Scientist: The target is RelE, the toxin of a bacterial addiction module. The site covers a helix, the loop after it and neighbouring strands.

Its sequence is: MGRSNQKHNDAGKSLKEWNRIVKQAVWSLPQDILQDFPRAKILNGERARFTIKGNSYRLVAKINFRDQVVEVRVVGTHAEYDRIDALTI

The starting binder is a nanobody: QLQLVESGGGLVQAGGSMRLSCAASGSISNSVMGWHRQAPGKQRELVAAIFLELTFYDDSVKGRFTISRDNTKNTVYLQMNSLKVEDTAVYYCAREVLVIGGGSYYWGQGTQVTVSS

Folding the sequences together gives this model.
Amino acid sequence: MGRSNQKHNDAGKSLKEWNRIVKQAVWSLPQDILQDFPRAKILNGERARFTIKGNSYRLVAKINFRDQVVEVRVVGTHAEYDRIDALTI
Amino acid sequence: QLQLVESGGGLVQAGGSMRLSCAASGSISNSVMGWHRQAPGKQRELVAAIFLELTFYDDSVKGRFTISRDNTKNTVYLQMNSLKVEDTAVYYCAREVLVIGGGSYYWGQGTQVTVSS
Repeated sequence: MGRSNQKHNDAGKSLKEWNRIVKQAVWSLPQDILQDFPRAKILNGERARFTIKGNSYRLVAKINFRDQVVEVRVVGTHAEYDRIDALTI
Repeated sequence: QLQLVESGGGLVQAGGSMRLSCAASGSISNSVMGWHRQAPGKQRELVAAIFLELTFYDDSVKGRFTISRDNTKNTVYLQMNSLKVEDTAVYYCAREVLVIGGGSYYWGQGTQVTVSS
């Protein structure tokens, strides 16, 4: 009856897919992200916001395009995201 | 170089429980951390992973295994309950570095888990 929701089951699948896409991506400039994630929002020259599991979660990443390194800064629900500064987190 | 050291393995009877630990020599807070296992004659397979607050489990261990971490201790844990003989393997802690167009893993040395009937 009262089945426990696995808090990360569907989010985990979507994040795994996000990770797979990043590992196969070719991004030299921030706008290149939109080729693979059309719904992403480019926040500035080094930060982008992605949606995870439809629009349930948001992921903010800082991307060093020179070194090709991705740092995830936050993953959270809409409510959690509204309480942070995505440009500085 | 980041080092990963697993501990907590050993012999346990079927139905029993065991907790593995993986101590990292540096920060793991922004890394995908995972436990993989390799049974004799088989390929290494992902068992569980954790990234920030998100977790992933292989179907064979869902409901029995729990991955967690303590970022202040730079340590990842795998709580294994209701162990089966089929869970017998060397368990490896792994850290994935996220790189555009690729990735890499840092591996620990492994810890043997043997489940006896």

How should I read the comparisons?

Colleague: Every structure and binding outcome here is computed, not measured. Each design is compared with the parent sequence, meaning the best so far. Numbering is sequential along each chain and follows no antibody scheme.

Scientist: Would you keep the G101F mutation in CDR3 or drop it?

Colleague: Drop it; predicted binding suffers. The binder's Gly101 makes backbone hydrogen bonds with the target's Val22, Lys23 and Ala25, where the helix ends. With phenylalanine, no reliable bound arrangement emerges. Such a close backbone approach may leave no room for a ring.

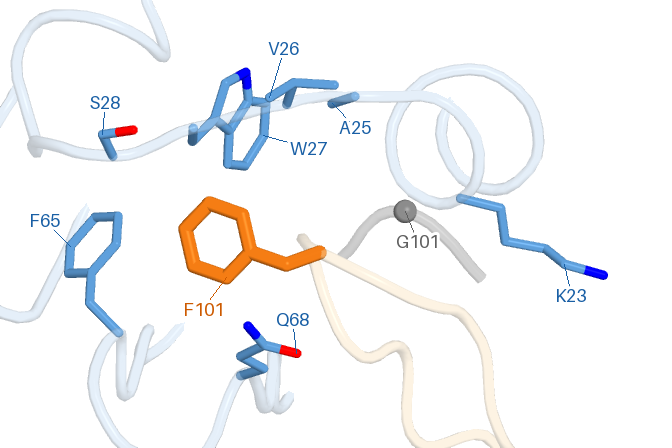
G101F near target Lys23, Ala25 and Trp27, with the old side chain gray, the new one orange and target residues blue. Only one of the repeated predictions is pictured each time, with dashes for its possible hydrogen bonds; the text goes by what most predictions agree on, which may be fewer bonds.

Scientist: Give me a call on I100P: keep, cut, or indifferent?

Colleague: Cut; modelled binding worsens. Ile100 in CDR3 rests against the target's Ala25, Trp27, Gln68 and Val70 and pairs its backbone with Gln68. The proline design cannot be placed with confidence. Proline has less reach and no amide hydrogen, so both interactions could suffer.

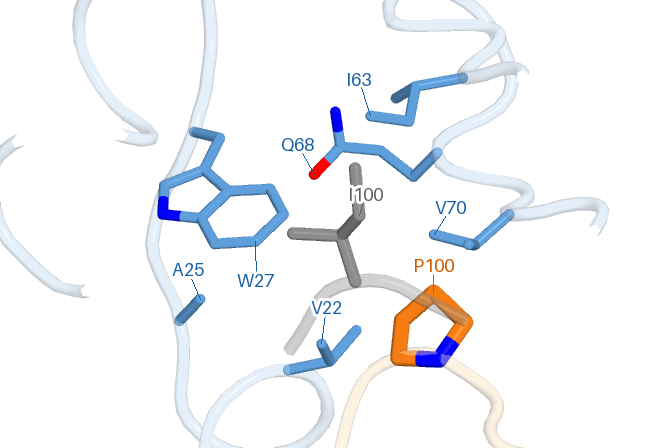
I100P overlaid on the parent's pose, beside target Ala25, Trp27, Gln68 and Val70.

Scientist: Is it true that E96Y binds more poorly than the parent sequence?

Colleague: Yes, in the prediction. Glu96 in CDR3 hydrogen bonds to Asn19 and forms a salt bridge with Lys23, both on the target helix. Tyrosine leaves the docking uncertain, plausibly because it replaces a complementary negative charge with neutral bulk.

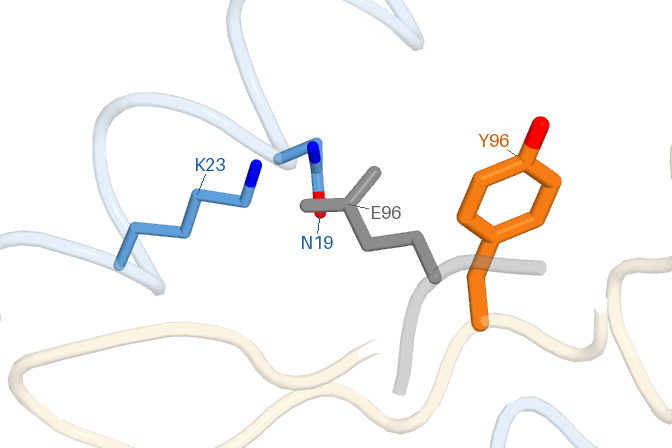
E96Y with target Asn19 and Lys23.

Scientist: Suppose I say G101V would impair recognition of the target. True?

Colleague: True, recognition is expected to be impaired. Glycine's backbone bonds at the helix end give way to an ill-defined complex. Valine is smaller than phenylalanine, but it branches next to the backbone and may restrict the turn this loop needs.

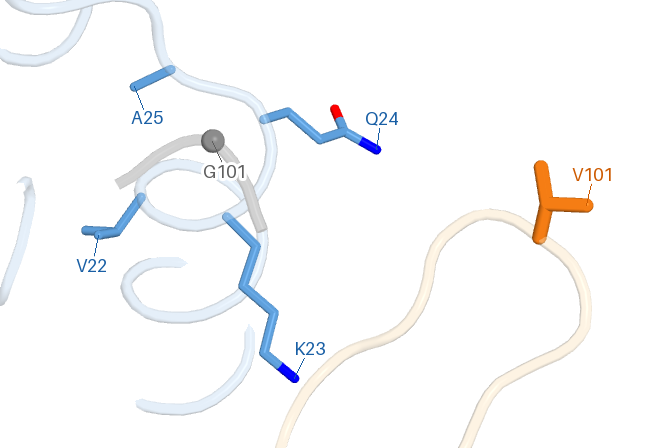
G101V overlaid on the parent's pose, beside target Val22, Lys23, Gln24 and Ala25.

Scientist: Does V99I favour or disfavour binding?

Colleague: Neither, as modelled, so Val99 stays. Both side chains at this CDR3 position lie against the target's Gln68. The binder shifts its placement, but the extra carbon finds no new partner.

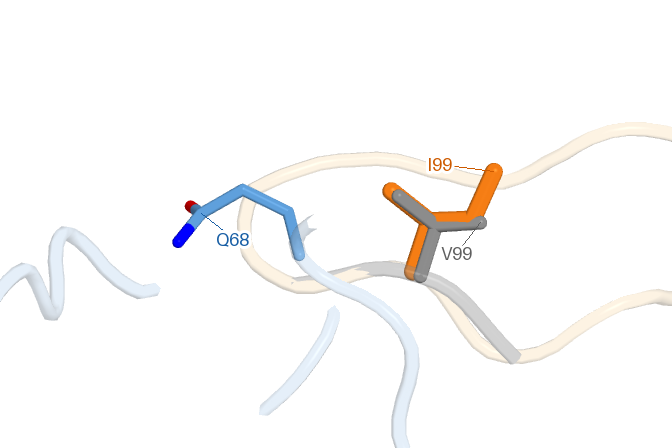
V99I with target Gln68.

Scientist: True or false: G102Y makes the nanobody a weaker binder.

Colleague: True, it is predicted to weaken. Gly102 in CDR3 bonds backbone to backbone with the target's Lys23, and the tyrosine design has no dependable fit. A large ring may crowd the helix or reshape the loop.

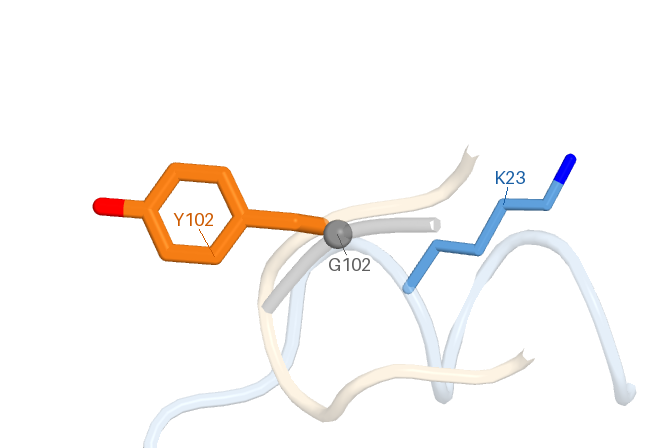
G102Y with target Lys23.

Scientist: Would you keep G101N or drop it?

Colleague: Drop it; computed binding suffers. Asparagine is polar and tolerates some of glycine's backbone shapes, yet it yields no convincing complex to replace glycine's bonds at the helix end. With aromatic, branched and polar replacements all faring worse, I infer that having no side chain is what matters.

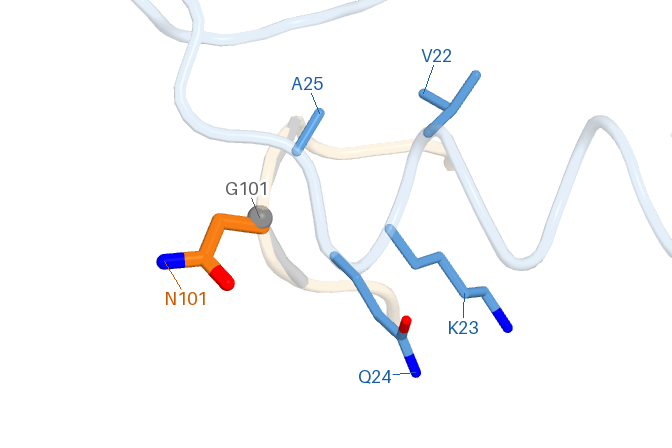
G101N with target Val22, Lys23, Gln24 and Ala25.

Scientist: Your call on N30E in CDR1: keep, cut, or indifferent?

Colleague: Cut; predicted binding worsens. The binder's Asn30 only grazes the target's Val72 and Arg73, yet with glutamate the binding mode becomes uncertain. Those light contacts don't explain the loss, and a nearby arginine evidently doesn't guarantee that an acid will help.

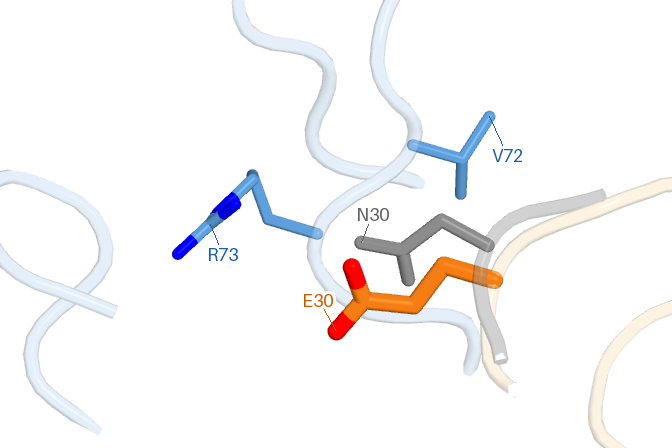
N30E overlaid on the parent's pose, beside target Val72 and Arg73.

Scientist: In your opinion, does L52I in CDR2 bind more poorly than the parent sequence?

Colleague: No, predicted binding is comparable, and the parent stays. Leucine contacts the target's Val75, whereas isoleucine contacts Val72, and the binder's Leu54 loses touch with target His8. It looks like a trade of one hydrophobic contact for another.

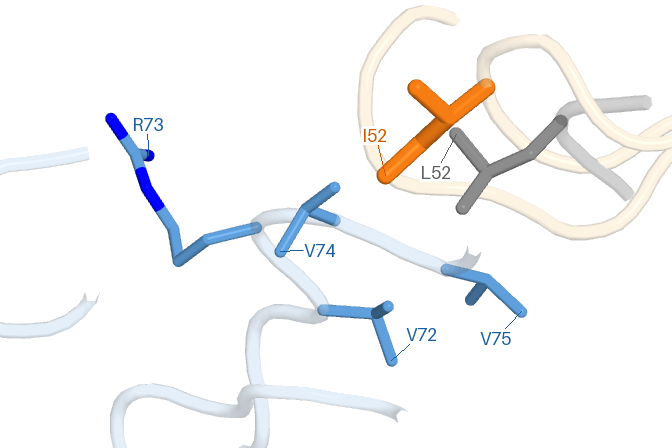
L52I with target Val72, Arg73, Val74 and Val75.

Scientist: I100T would impair recognition of the target. True?

Colleague: True, according to the prediction. Threonine gives no trustworthy placement on the target. It keeps isoleucine's branching and amide hydrogen but is shorter and polar, which probably suits the greasy patch around target Trp27 and Val70 poorly.

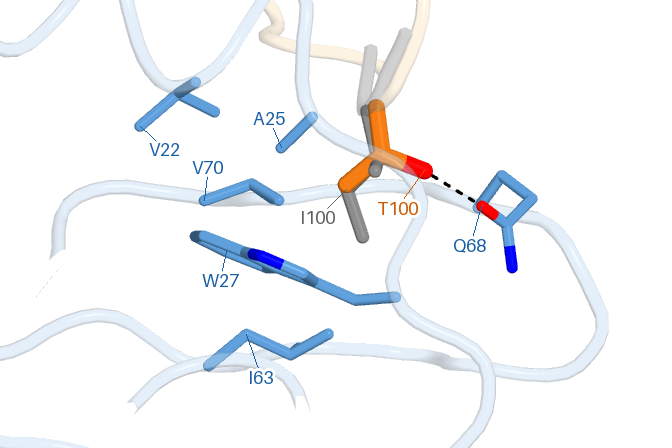
I100T with target Ala25, Trp27, Gln68 and Val70.

Scientist: Comment on whether L52F favours or disfavours binding.

Colleague: It favours predicted binding and joins the parent sequence. Where leucine met only the target's Val75, phenylalanine spans Val72, Arg73 and Val75. The binder repositions: its Leu54 gains target Ala11 and Val75, while its Gly101 gives up the bond to target Lys23. A broad ring seems to cover this strand better than either aliphatic side chain.

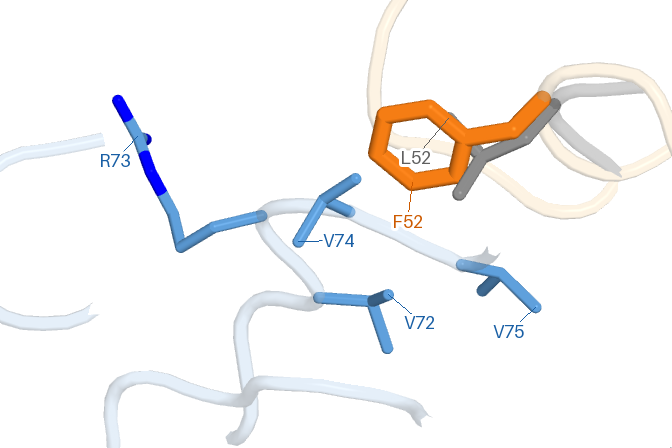
L52F with target Val72, Arg73, Val74 and Val75.

Scientist: True or false: S104A makes it a weaker binder.

Colleague: False; computed binding barely shifts, so Ser104 stays. Neither serine nor alanine at this CDR3 position makes lasting contact with the target, which probably explains why the hydroxyl matters little.

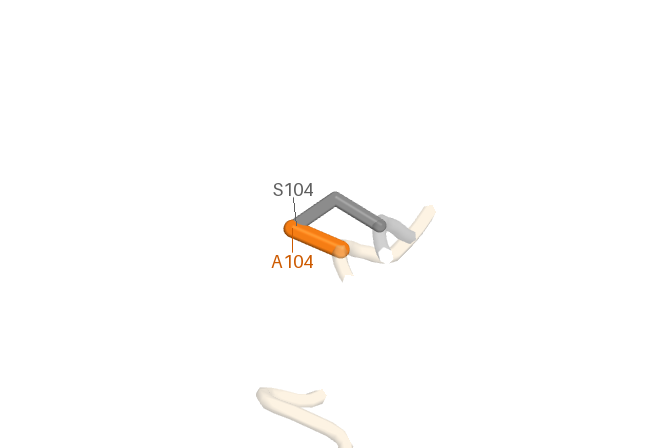
S104A, with no target residue close enough to be drawn.

Scientist: Would you keep L54F in CDR2 or drop it?

Colleague: Keep it; predicted binding improves greatly, making this the parent sequence. Like leucine, phenylalanine touches the target's His8, Ala11, Leu15 and Val75, between helix and strand. Elsewhere, the binder's Ile100 gains target Phe65. Since the ring has the same partners, I infer that it fills their mostly hydrophobic hollow more completely.

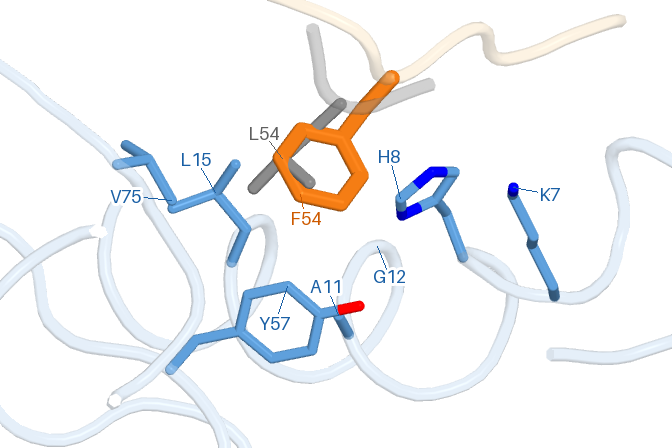
L54F with target His8, Ala11, Leu15, Tyr57 and Val75.

Scientist: Give me a call on T55V: keep, cut, or indifferent?

Colleague: Cut; modelled binding worsens. Thr55 in CDR2 hydrogen bonds to the target's Asn5, which valine merely brushes. The two side chains have nearly the same shape, so the missing hydroxyl is the likely cause.

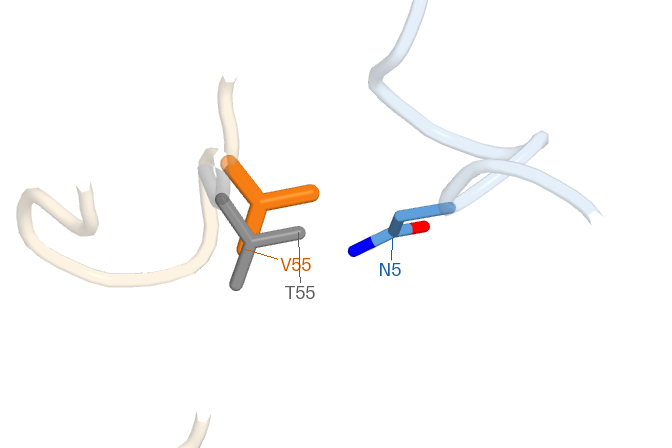
T55V with target Asn5.

Scientist: Is it true that S31Y in CDR1 binds more poorly than the parent sequence?

Colleague: No, it is predicted to bind more strongly, and the mutation is carried forward. Serine had no consistent partner, while tyrosine lies against the target's Glu71 and hydrogen bonds to it. The binder's Asn30 also gains a hydrogen bond to the backbone of target Val72. Tyrosine's length apparently lets CDR1 engage this strand with both a ring and a polar tip.

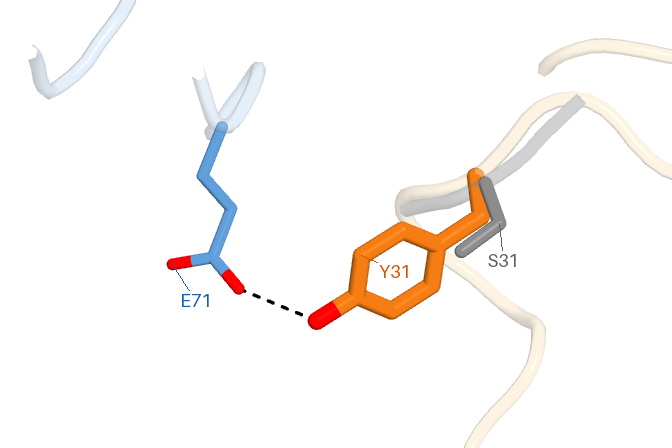
S31Y with target Glu71.

Scientist: Suppose I say G103S would impair recognition. True?

Colleague: True, predicted recognition is impaired, so Gly103 stays in CDR3. Glycine had no stable target contact, and serine just skims Lys23. The binder's Phe54 and Ile100 pick up target Gly12 and Val26, respectively. However, its Tyr31 stops packing against target Glu71, its Glu96 loses the bond to Asn19, and its Ile100 leaves Val70. Serine may bend the loop enough to disturb distant contacts.

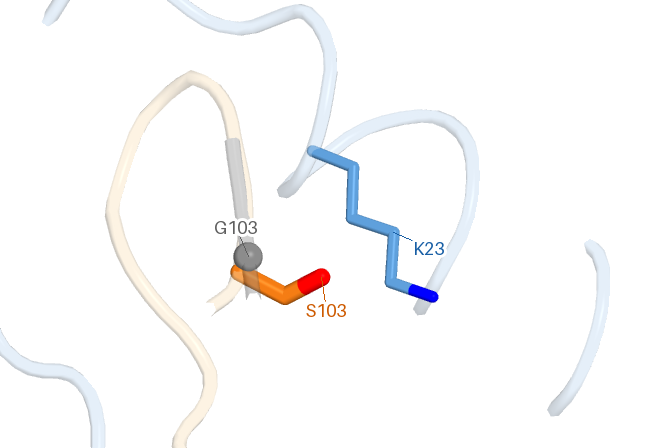
G103S with target Lys23.

Scientist: Does F52I favour or disfavour binding?

Colleague: It strongly disfavours predicted binding, so Phe52 stays. In the parent, the ring covers the target strand from Val72 through Val75, while isoleucine retains only Val75. The binder's Phe54 gains target Gly12, but its Asn30 loses the bond to Val72 and its Tyr31 loses Glu71 altogether. Isoleucine was comparable to leucine earlier. Here it replaces a ring that may also help hold CDR1 against the strand.

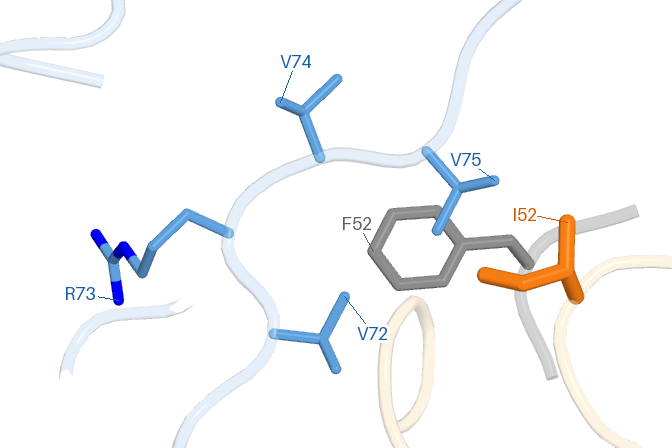
F52I with target Val72, Arg73, Val74 and Val75.

Scientist: Which design comes out best overall?

Colleague: The one combining S31Y, L52F and L54F. It is predicted to bind far better than the start, and its interface is modelled with confidence.

Its sequence is: QLQLVESGGGLVQAGGSMRLSCAASGSISNYVMGWHRQAPGKQRELVAAIFFEFTFYDDSVKGRFTISRDNTKNTVYLQMNSLKVEDTAVYYCAREVLVIGGGSYYWGQGTQVTVSS

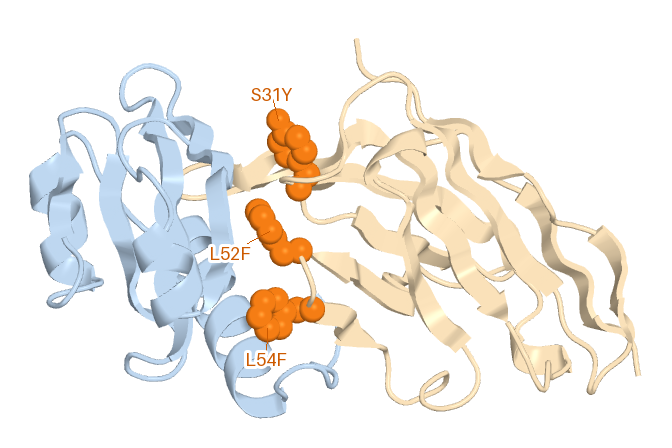
The whole final complex, with the target pale blue, the binder pale orange and side chains that differ from the start as orange spheres.

Scientist: So what does this target want from a binder?

Colleague: In CDR2, the predictions favour phenylalanine at 52, along the target strand from Val72 to Val75, and at 54, against target Ala11, Leu15, Tyr57 and Val75. They also prefer threonine's hydroxyl at 55. In CDR1, they favour Tyr31 reaching target Glu71, with Asn30 bonding to the strand's backbone.

In CDR3, they favour an acidic Glu96 facing target Asn19 and Lys23, and a hydrophobic Ile100 against target Trp27 and Val70. The binder's Leu98 also packs into the site and pairs its backbone with target Val70, though no mutation tests it. Glycines at 101 and 102 bring the loop's backbone up to the helix end, and glycine is preferred at 103 too.

Conservative changes at binder positions 99 and 104 make little predicted difference. The changes to avoid are side chains on those glycines, proline or threonine at 100, tyrosine at 96, glutamate at 30, valine at 55, and smaller aliphatic residues in place of the rings at 52 and 54.